# Minibinder substitutions against a PaaI family thioesterase

Target, a PaaI family thioesterase from Alkalicoccobacillus: MAEKAERTFWGYVGCEVVDVSNQSVEVKLKVEPHHLNLAGILHGGVHATLLDSAMGLHAMIMYPEAKIVTTNLNIHYVAPVEEDVIVRTQIVHQTQTVITTEGKLMNSKNELCALATASFRKA

Starting minibinder: SKSFFERLVEIFEKKKDELLKFQLEKAEKVKNAKEVRKLIKAALKGDGEAMEKFVAYLLESKLY

Every structure and binding outcome here was predicted from a modelled interface, and none was measured.

## The first helix and the C-terminal tail

L8H with E18M, set against the starting sequence, left a large predicted binding advantage with the start. The binder's Leu8, in the first helix, had rested against target Val17 and Leu57, while its Glu18 only grazed the target. The candidate could not be placed reliably, so its contacts were unknown, but polar histidine may have suited that hydrophobic patch poorly.

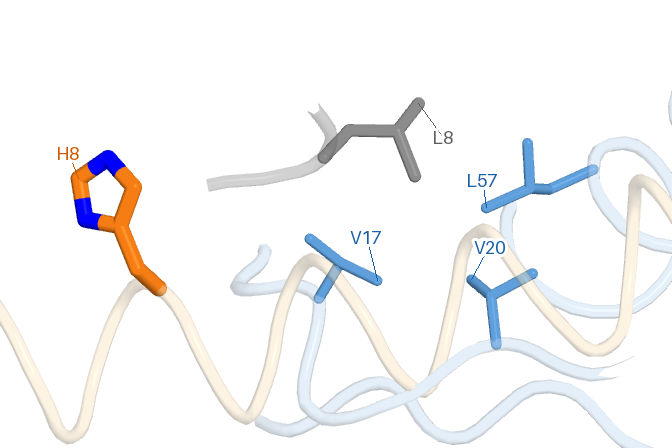
L8H laid onto the earlier design's pose, with the old side chain gray, the new one orange, and target Val17, Val20 and Leu57 blue. These views use one predicted model apiece and draw its polar contacts as dashes; the text goes by what most predictions agree on, which may be fewer bonds.

For F12E with K62L, the predicted consequence was much worse binding. In the binder's tail, Lys62 had formed a salt bridge with target Asp52 and lain along Gly56, Met60, Ile68 and Phe120. Leucine could not supply that charge, and F12E put an acid near hydrophobic target Val20 and Ile61. Either might explain why no dependable pose emerged.

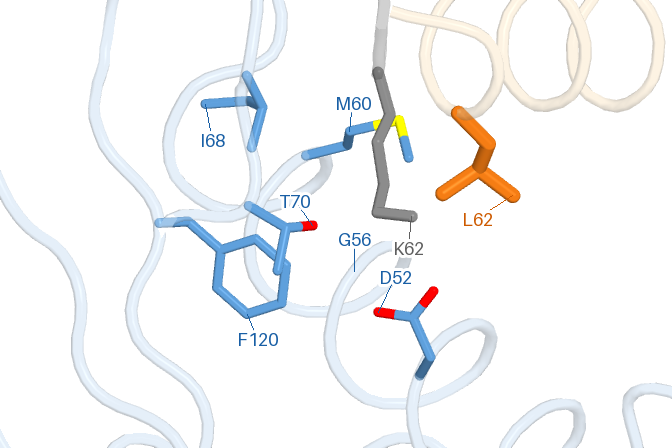
K62L beside target Asp52, Gly56, Met60, Ile68 and Phe120.

K62F with Y64N made the binder bind worse in the prediction. Its Phe62 kept the lysine's packing partners and added target Trp10 and Ser53, but lost the salt bridge. Its Asn64 hydrogen-bonded to target Asp52 and Thr70. The extra packing apparently did not make up for the missing charge pair, although neither substitution was tested alone.

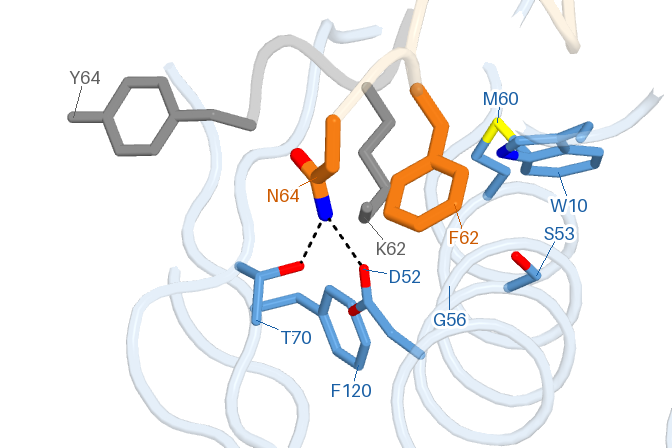
K62F and Y64N among target Trp10, Asp52, Ser53, Met60, Thr70 and Phe120.

The complex bearing K26F and E60Y was predicted to be far looser than that of the parent sequence. The binder's Lys26 had touched target Pro64, and its Glu60, in the third helix, had met target Met1 and paired with Lys4. No trustworthy arrangement was found with aromatic rings replacing both charges, leaving the cause unresolved.

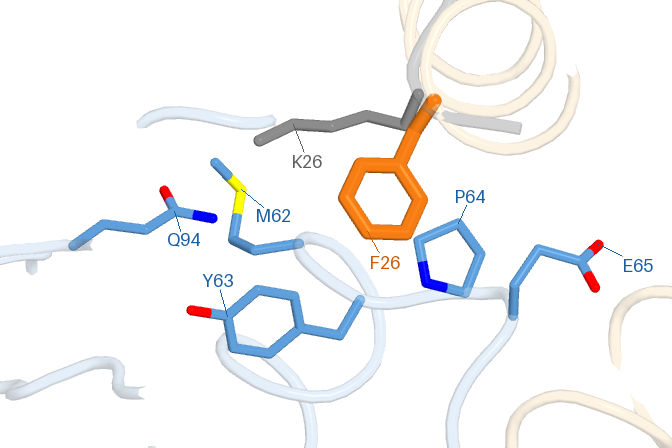
K26F near target Met62, Tyr63, Pro64 and Glu65.

The candidate with R7H and V36R had weaker computed binding than the parent sequence. Binder position 7 shifted its contact from target Val17 to Glu16. In the binder's second helix, Val36 had scarcely reached target Pro64, whereas arginine hydrogen-bonded to that residue's backbone and also touched target Glu65. These contacts did not explain the decline.

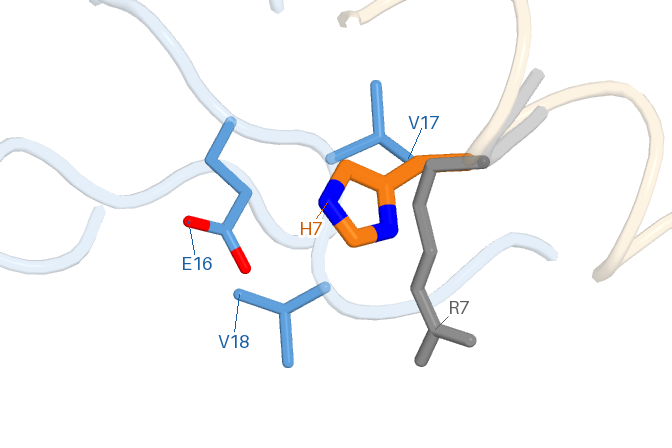
R7H beside target Glu16, Val17 and Val18.

F22S, K26Y and K62F versus the parent sequence gave the parent a large advantage in predicted binding. The binder's Tyr26 gained hydrogen bonds to target Glu65 and Lys122. However, its Ser22 traded packing against target Asn22 and Met62 for a hydrogen bond to that asparagine, and its Phe62 lost target Asp52 and Ile68. The new polar contacts seemingly could not offset those losses.

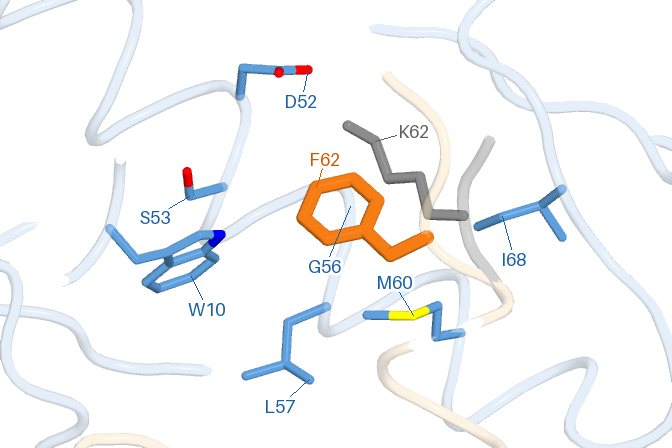
K62F with target Trp10, Asp52, Gly56, Met60 and Ile68.

With F22L and K62I, modelled binding worsened sharply. The binder's Leu22 still touched target Asn22 but no longer Met62, and its Ile62 lost target Asp52 and Phe120. Both replacements were hydrophobic but shorter, suggesting that these sites needed reach and, at position 62, a charge.

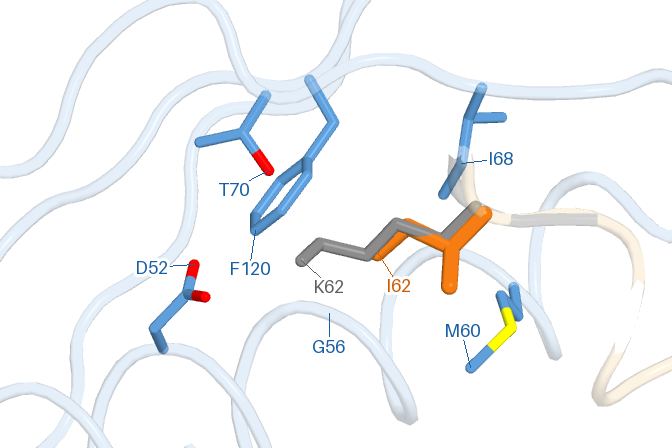
K62I beside target Asp52, Gly56, Met60, Ile68 and Phe120.

V30A, N32G and Y64N were predicted to make the binder bind better, and this candidate became the parent sequence. The binder's Tyr64 had hydrogen-bonded to target Thr70 through its own backbone. Asparagine used its side chain to bond with both the backbone and side chain of that threonine, while staying against target Val69. The binder's Ala30 kept the contact with target Glu65, and position 32 made no lasting contact before or after. The amide was a plausible contributor, but its effect was not isolated.

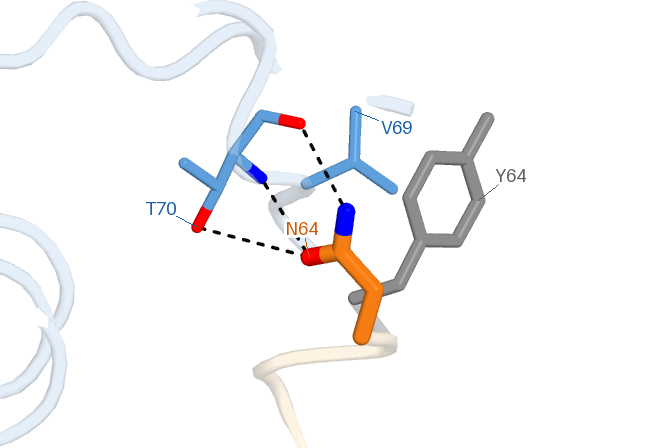
Y64N beside target Val69 and Thr70.

## The target's strand edges and neighbouring pocket

With K15L, L58Y and L63M, the complex was expected to be much looser than with the new parent sequence. The binder's Lys15 had formed a salt bridge with target Asp19 and a hydrogen bond to the Val20 backbone, neither of which a leucine side chain could make. Its Leu58 had touched target Pro64, and its Leu63 had lain along target Lys67 to Val69. The modelled placement was too uncertain to show which change mattered.

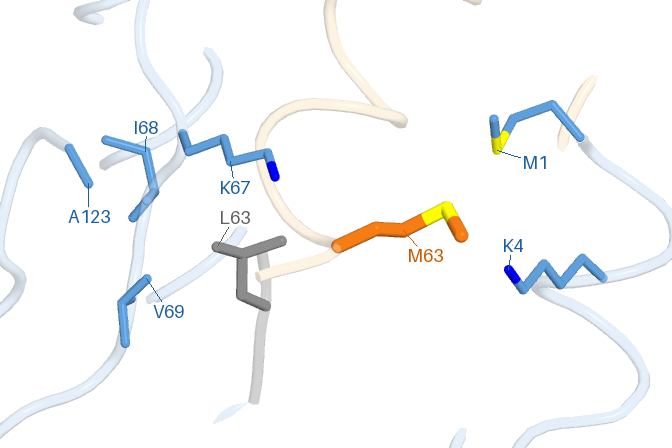
L63M near target Met1, Lys4, Lys67, Ile68 and Val69.

The K62F and L63N candidate showed far weaker predicted binding than the parent sequence. The binder's Phe62 retained the packing but gave up the salt bridge to target Asp52 and a hydrogen bond that lysine made to target Thr70 in this parent. Its Asn63 lost all steady contact, including the backbone pairing with target Ile68. Leucine's packing against target Lys67 and Val69 may have helped hold that pairing in place.

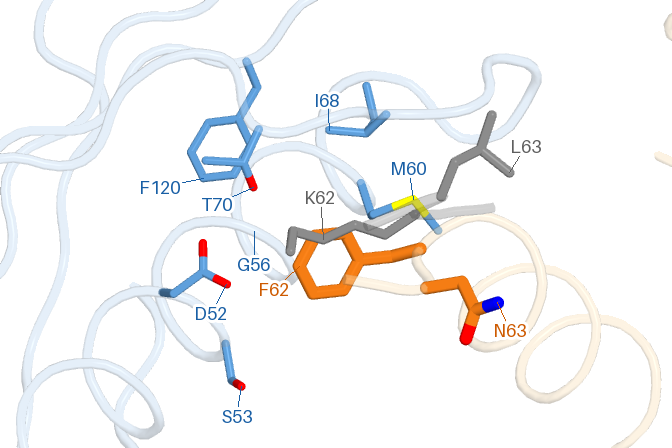
K62F and L63N with target Asp52, Met60, Ile68, Thr70 and Phe120.

L8Q with L59V, compared with the parent sequence, left the parent far ahead in computed binding. The binder's Gln8 hydrogen-bonded to the backbone of target Val17 but left Leu57, while its Val59 reached target Trp10. The bond from binder Lys15 to target Val20 also disappeared. As with histidine, a polar residue at position 8 may have been a poor exchange for hydrophobic packing.

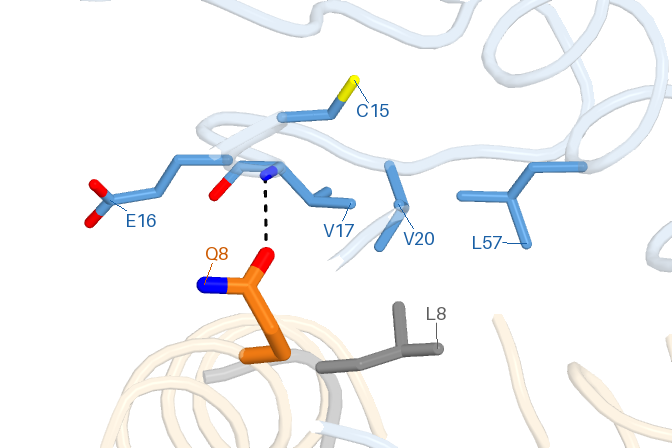
L8Q beside target Glu16, Val17, Val20 and Leu57.

Under S3A and L8I, predicted binding held about level, and the parent sequence was kept. The binder's Ala3 touched target Glu6 as serine had, and its Ile8 kept target Val17 while losing Leu57. That contact therefore seemed dispensable, and staying hydrophobic at position 8 may have mattered more than exact shape.

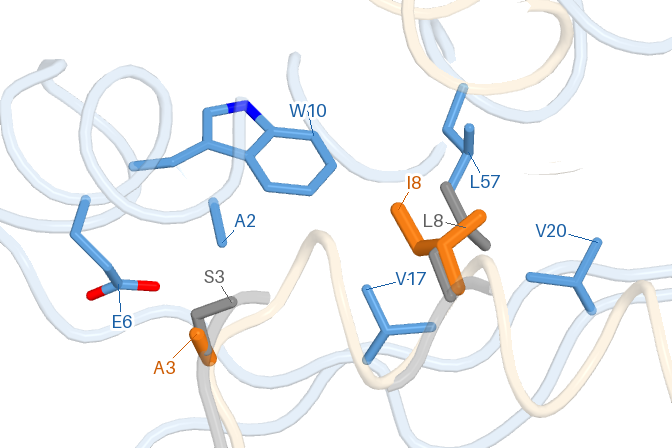
L8I and S3A with target Ala2, Glu6, Trp10, Val17, Val20 and Leu57.

I11L, F22N and N64D made the binder bind worse in the model. Its Leu11 added target Val18 to the existing contacts, and its Asp64 preserved the hydrogen bonds to target Thr70. Asparagine at binder position 22 bonded to the target's own Asn22 but lost target Met62, as serine and leucine had. The missing ring was one possible cause, and the added negative charge on the tail was another.

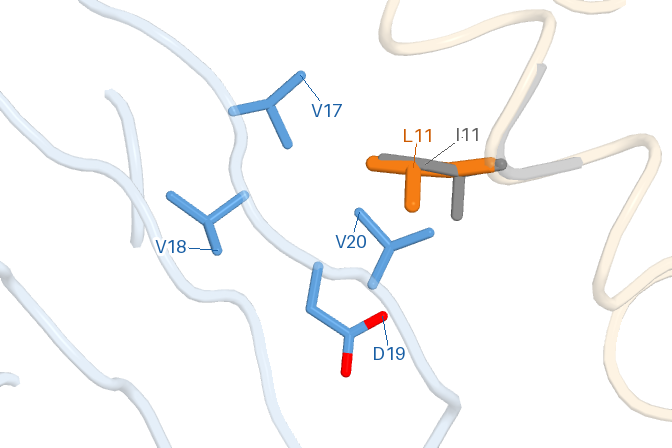
I11L along target Val17, Val18, Asp19 and Val20.

The complex carrying K26R, E52K and K62F was computed to be looser than that of the parent sequence. The binder's Arg26 stayed against target Pro64, and its position 52 had no persistent contact with either charge. Its Phe62 lost target Asp52, Ile68 and Thr70, and the next two tail residues slipped off target Val69, pointing to the tail as the likelier source of the loss.

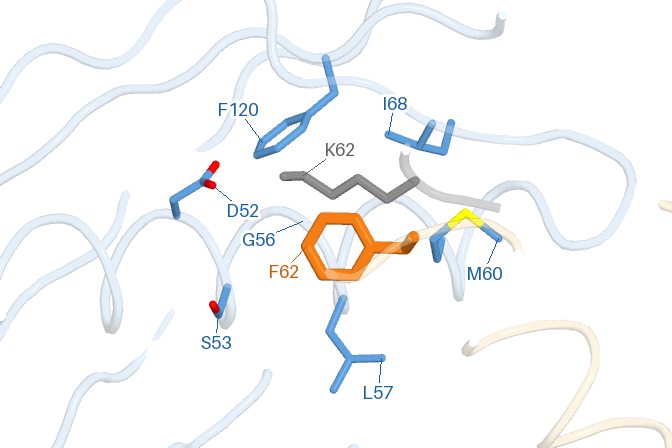
K62F among target Asp52, Gly56, Met60, Ile68 and Phe120.

## Around the target's Pro64 loop and N-terminus

The candidate combining V36F, F54I and N64S had much weaker predicted binding than the parent sequence. The binder's Phe36 settled against target Pro64, but its Ile54 lost the contact that phenylalanine had made with the same proline. Its Ser64 bonded to the backbone of target Thr70 but no longer to the side chain. Either of the smaller residues may have been too short for its site.

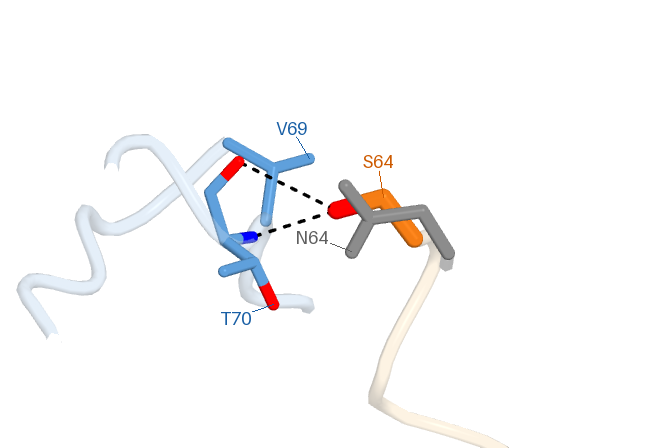
N64S beside target Val69 and Thr70.

K26Q with E60M versus the parent sequence gave the predicted binding advantage to the candidate, which became the new parent. The binder's Gln26 remained against target Pro64, and its Met60 kept target Met1 while giving up the salt bridge to Lys4. Elsewhere, binder Leu8 and Phe12 gained contact with target Val20 as binder Leu19 lost it, and binder Tyr57 bonded to the backbone of target Glu65. The gain may have come from the helices settling differently, but it could not be assigned to either substitution.

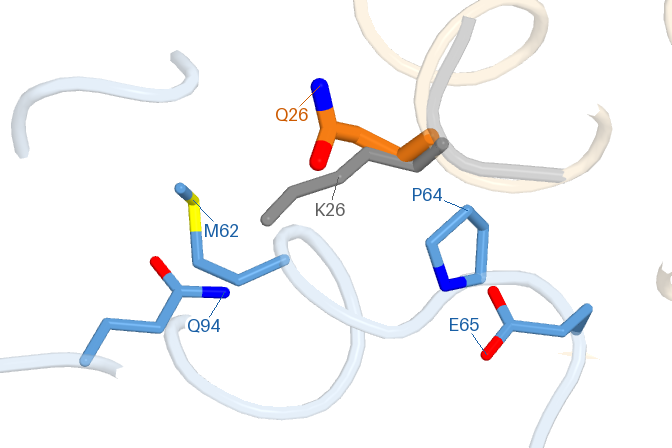
K26Q near target Met62, Pro64, Glu65 and Gln94.

For F4Q with Q23M, expected binding stayed about the same, and neither was carried forward. The binder's Gln4 kept target Trp10 but lost Val17, while its Met23 replaced a hydrogen bond to the backbone of target Ile61 with packing against that residue. Added packing there may have balanced the thinner contacts near the start of the first helix.

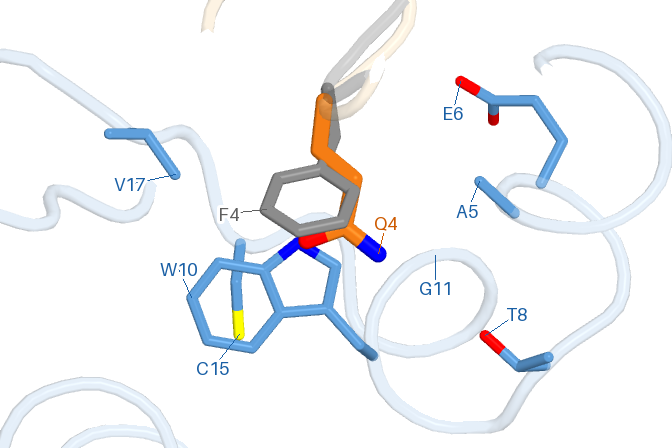
F4Q with target Ala5, Glu6, Trp10 and Val17.

Y57W and L58Y were predicted to make the binder bind worse. Its Trp57 hydrogen-bonded to the backbone of target Pro64 instead of Glu65, and its Tyr58 left target Pro64 to reach Leu57 and Ile61. Meanwhile, binder Leu8, Ile11 and Gln23 lost their respective interactions with target Leu57, Val20 and Ile61. The bulkier third helix may have displaced the first.

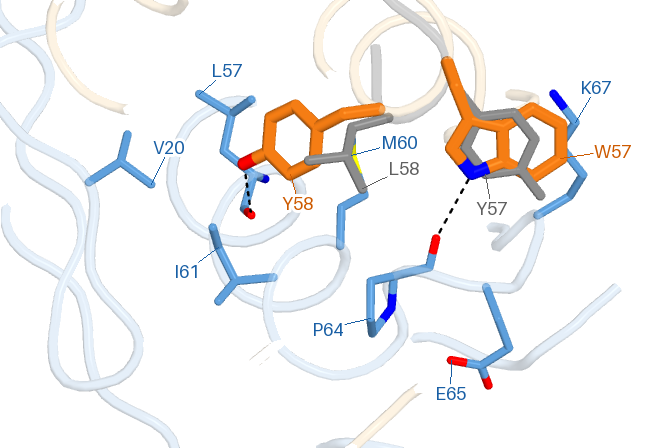
L58Y and Y57W among target Leu57, Met60, Ile61, Pro64, Glu65 and Lys67.

## The interface as a whole

The best design carried K26Q, V30A, N32G, E60M and Y64N. Its interface was modelled with confidence, and its predicted binding was far better than that of the start.

Final sequence: SKSFFERLVEIFEKKKDELLKFQLEQAEKAKGAKEVRKLIKAALKGDGEAMEKFVAYLLMSKLN

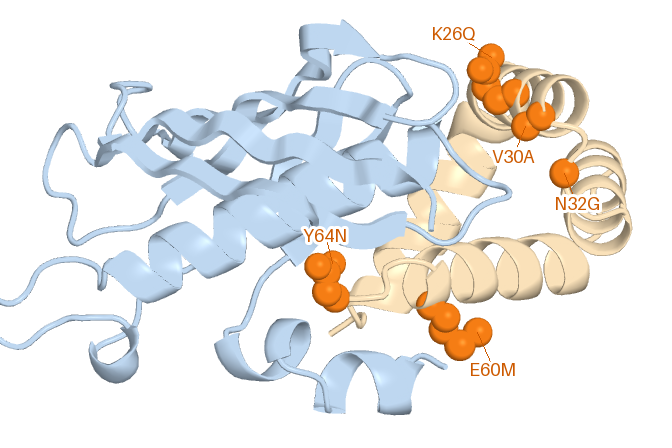
The whole final complex, with the target pale blue, the binder pale orange and the side chains that differ from the start as orange spheres.

Because substitutions always came in groups, the preferences at single positions remained inferences. The predictions most consistently favored lysine at binder position 62, where its hydrocarbon stem could lie against target Met60, Ile68 and Phe120 while its amine paired with Asp52. Every candidate with leucine, isoleucine or phenylalanine there fared worse. Next to it, they favored a tail whose backbone paired with target Ile68, with binder Leu63 against target Val69 and a neutral amide, binder Asn64, bonding to target Thr70.

Along the binder's first helix, the predictions favored leucine or isoleucine at position 8 against target Val17, lysine at 15 opposite target Asp19, and phenylalanine at 22 reaching target Met62. Binder positions 3, 4 and 23 tolerated the changes tried. Around target Pro64, the favored binder residues were Gln26, Phe54 and Leu58, accompanied by a methionine at 60 that needed no salt bridge to target Lys4.

The predictions argued against polar residues at binder positions 8 and 63, smaller ones at 22 and 54, and bulkier ones at 36 and 58. New hydrogen bonds or extra packing did not reliably improve predicted binding, especially in candidates that gave up the charge pair with target Asp52.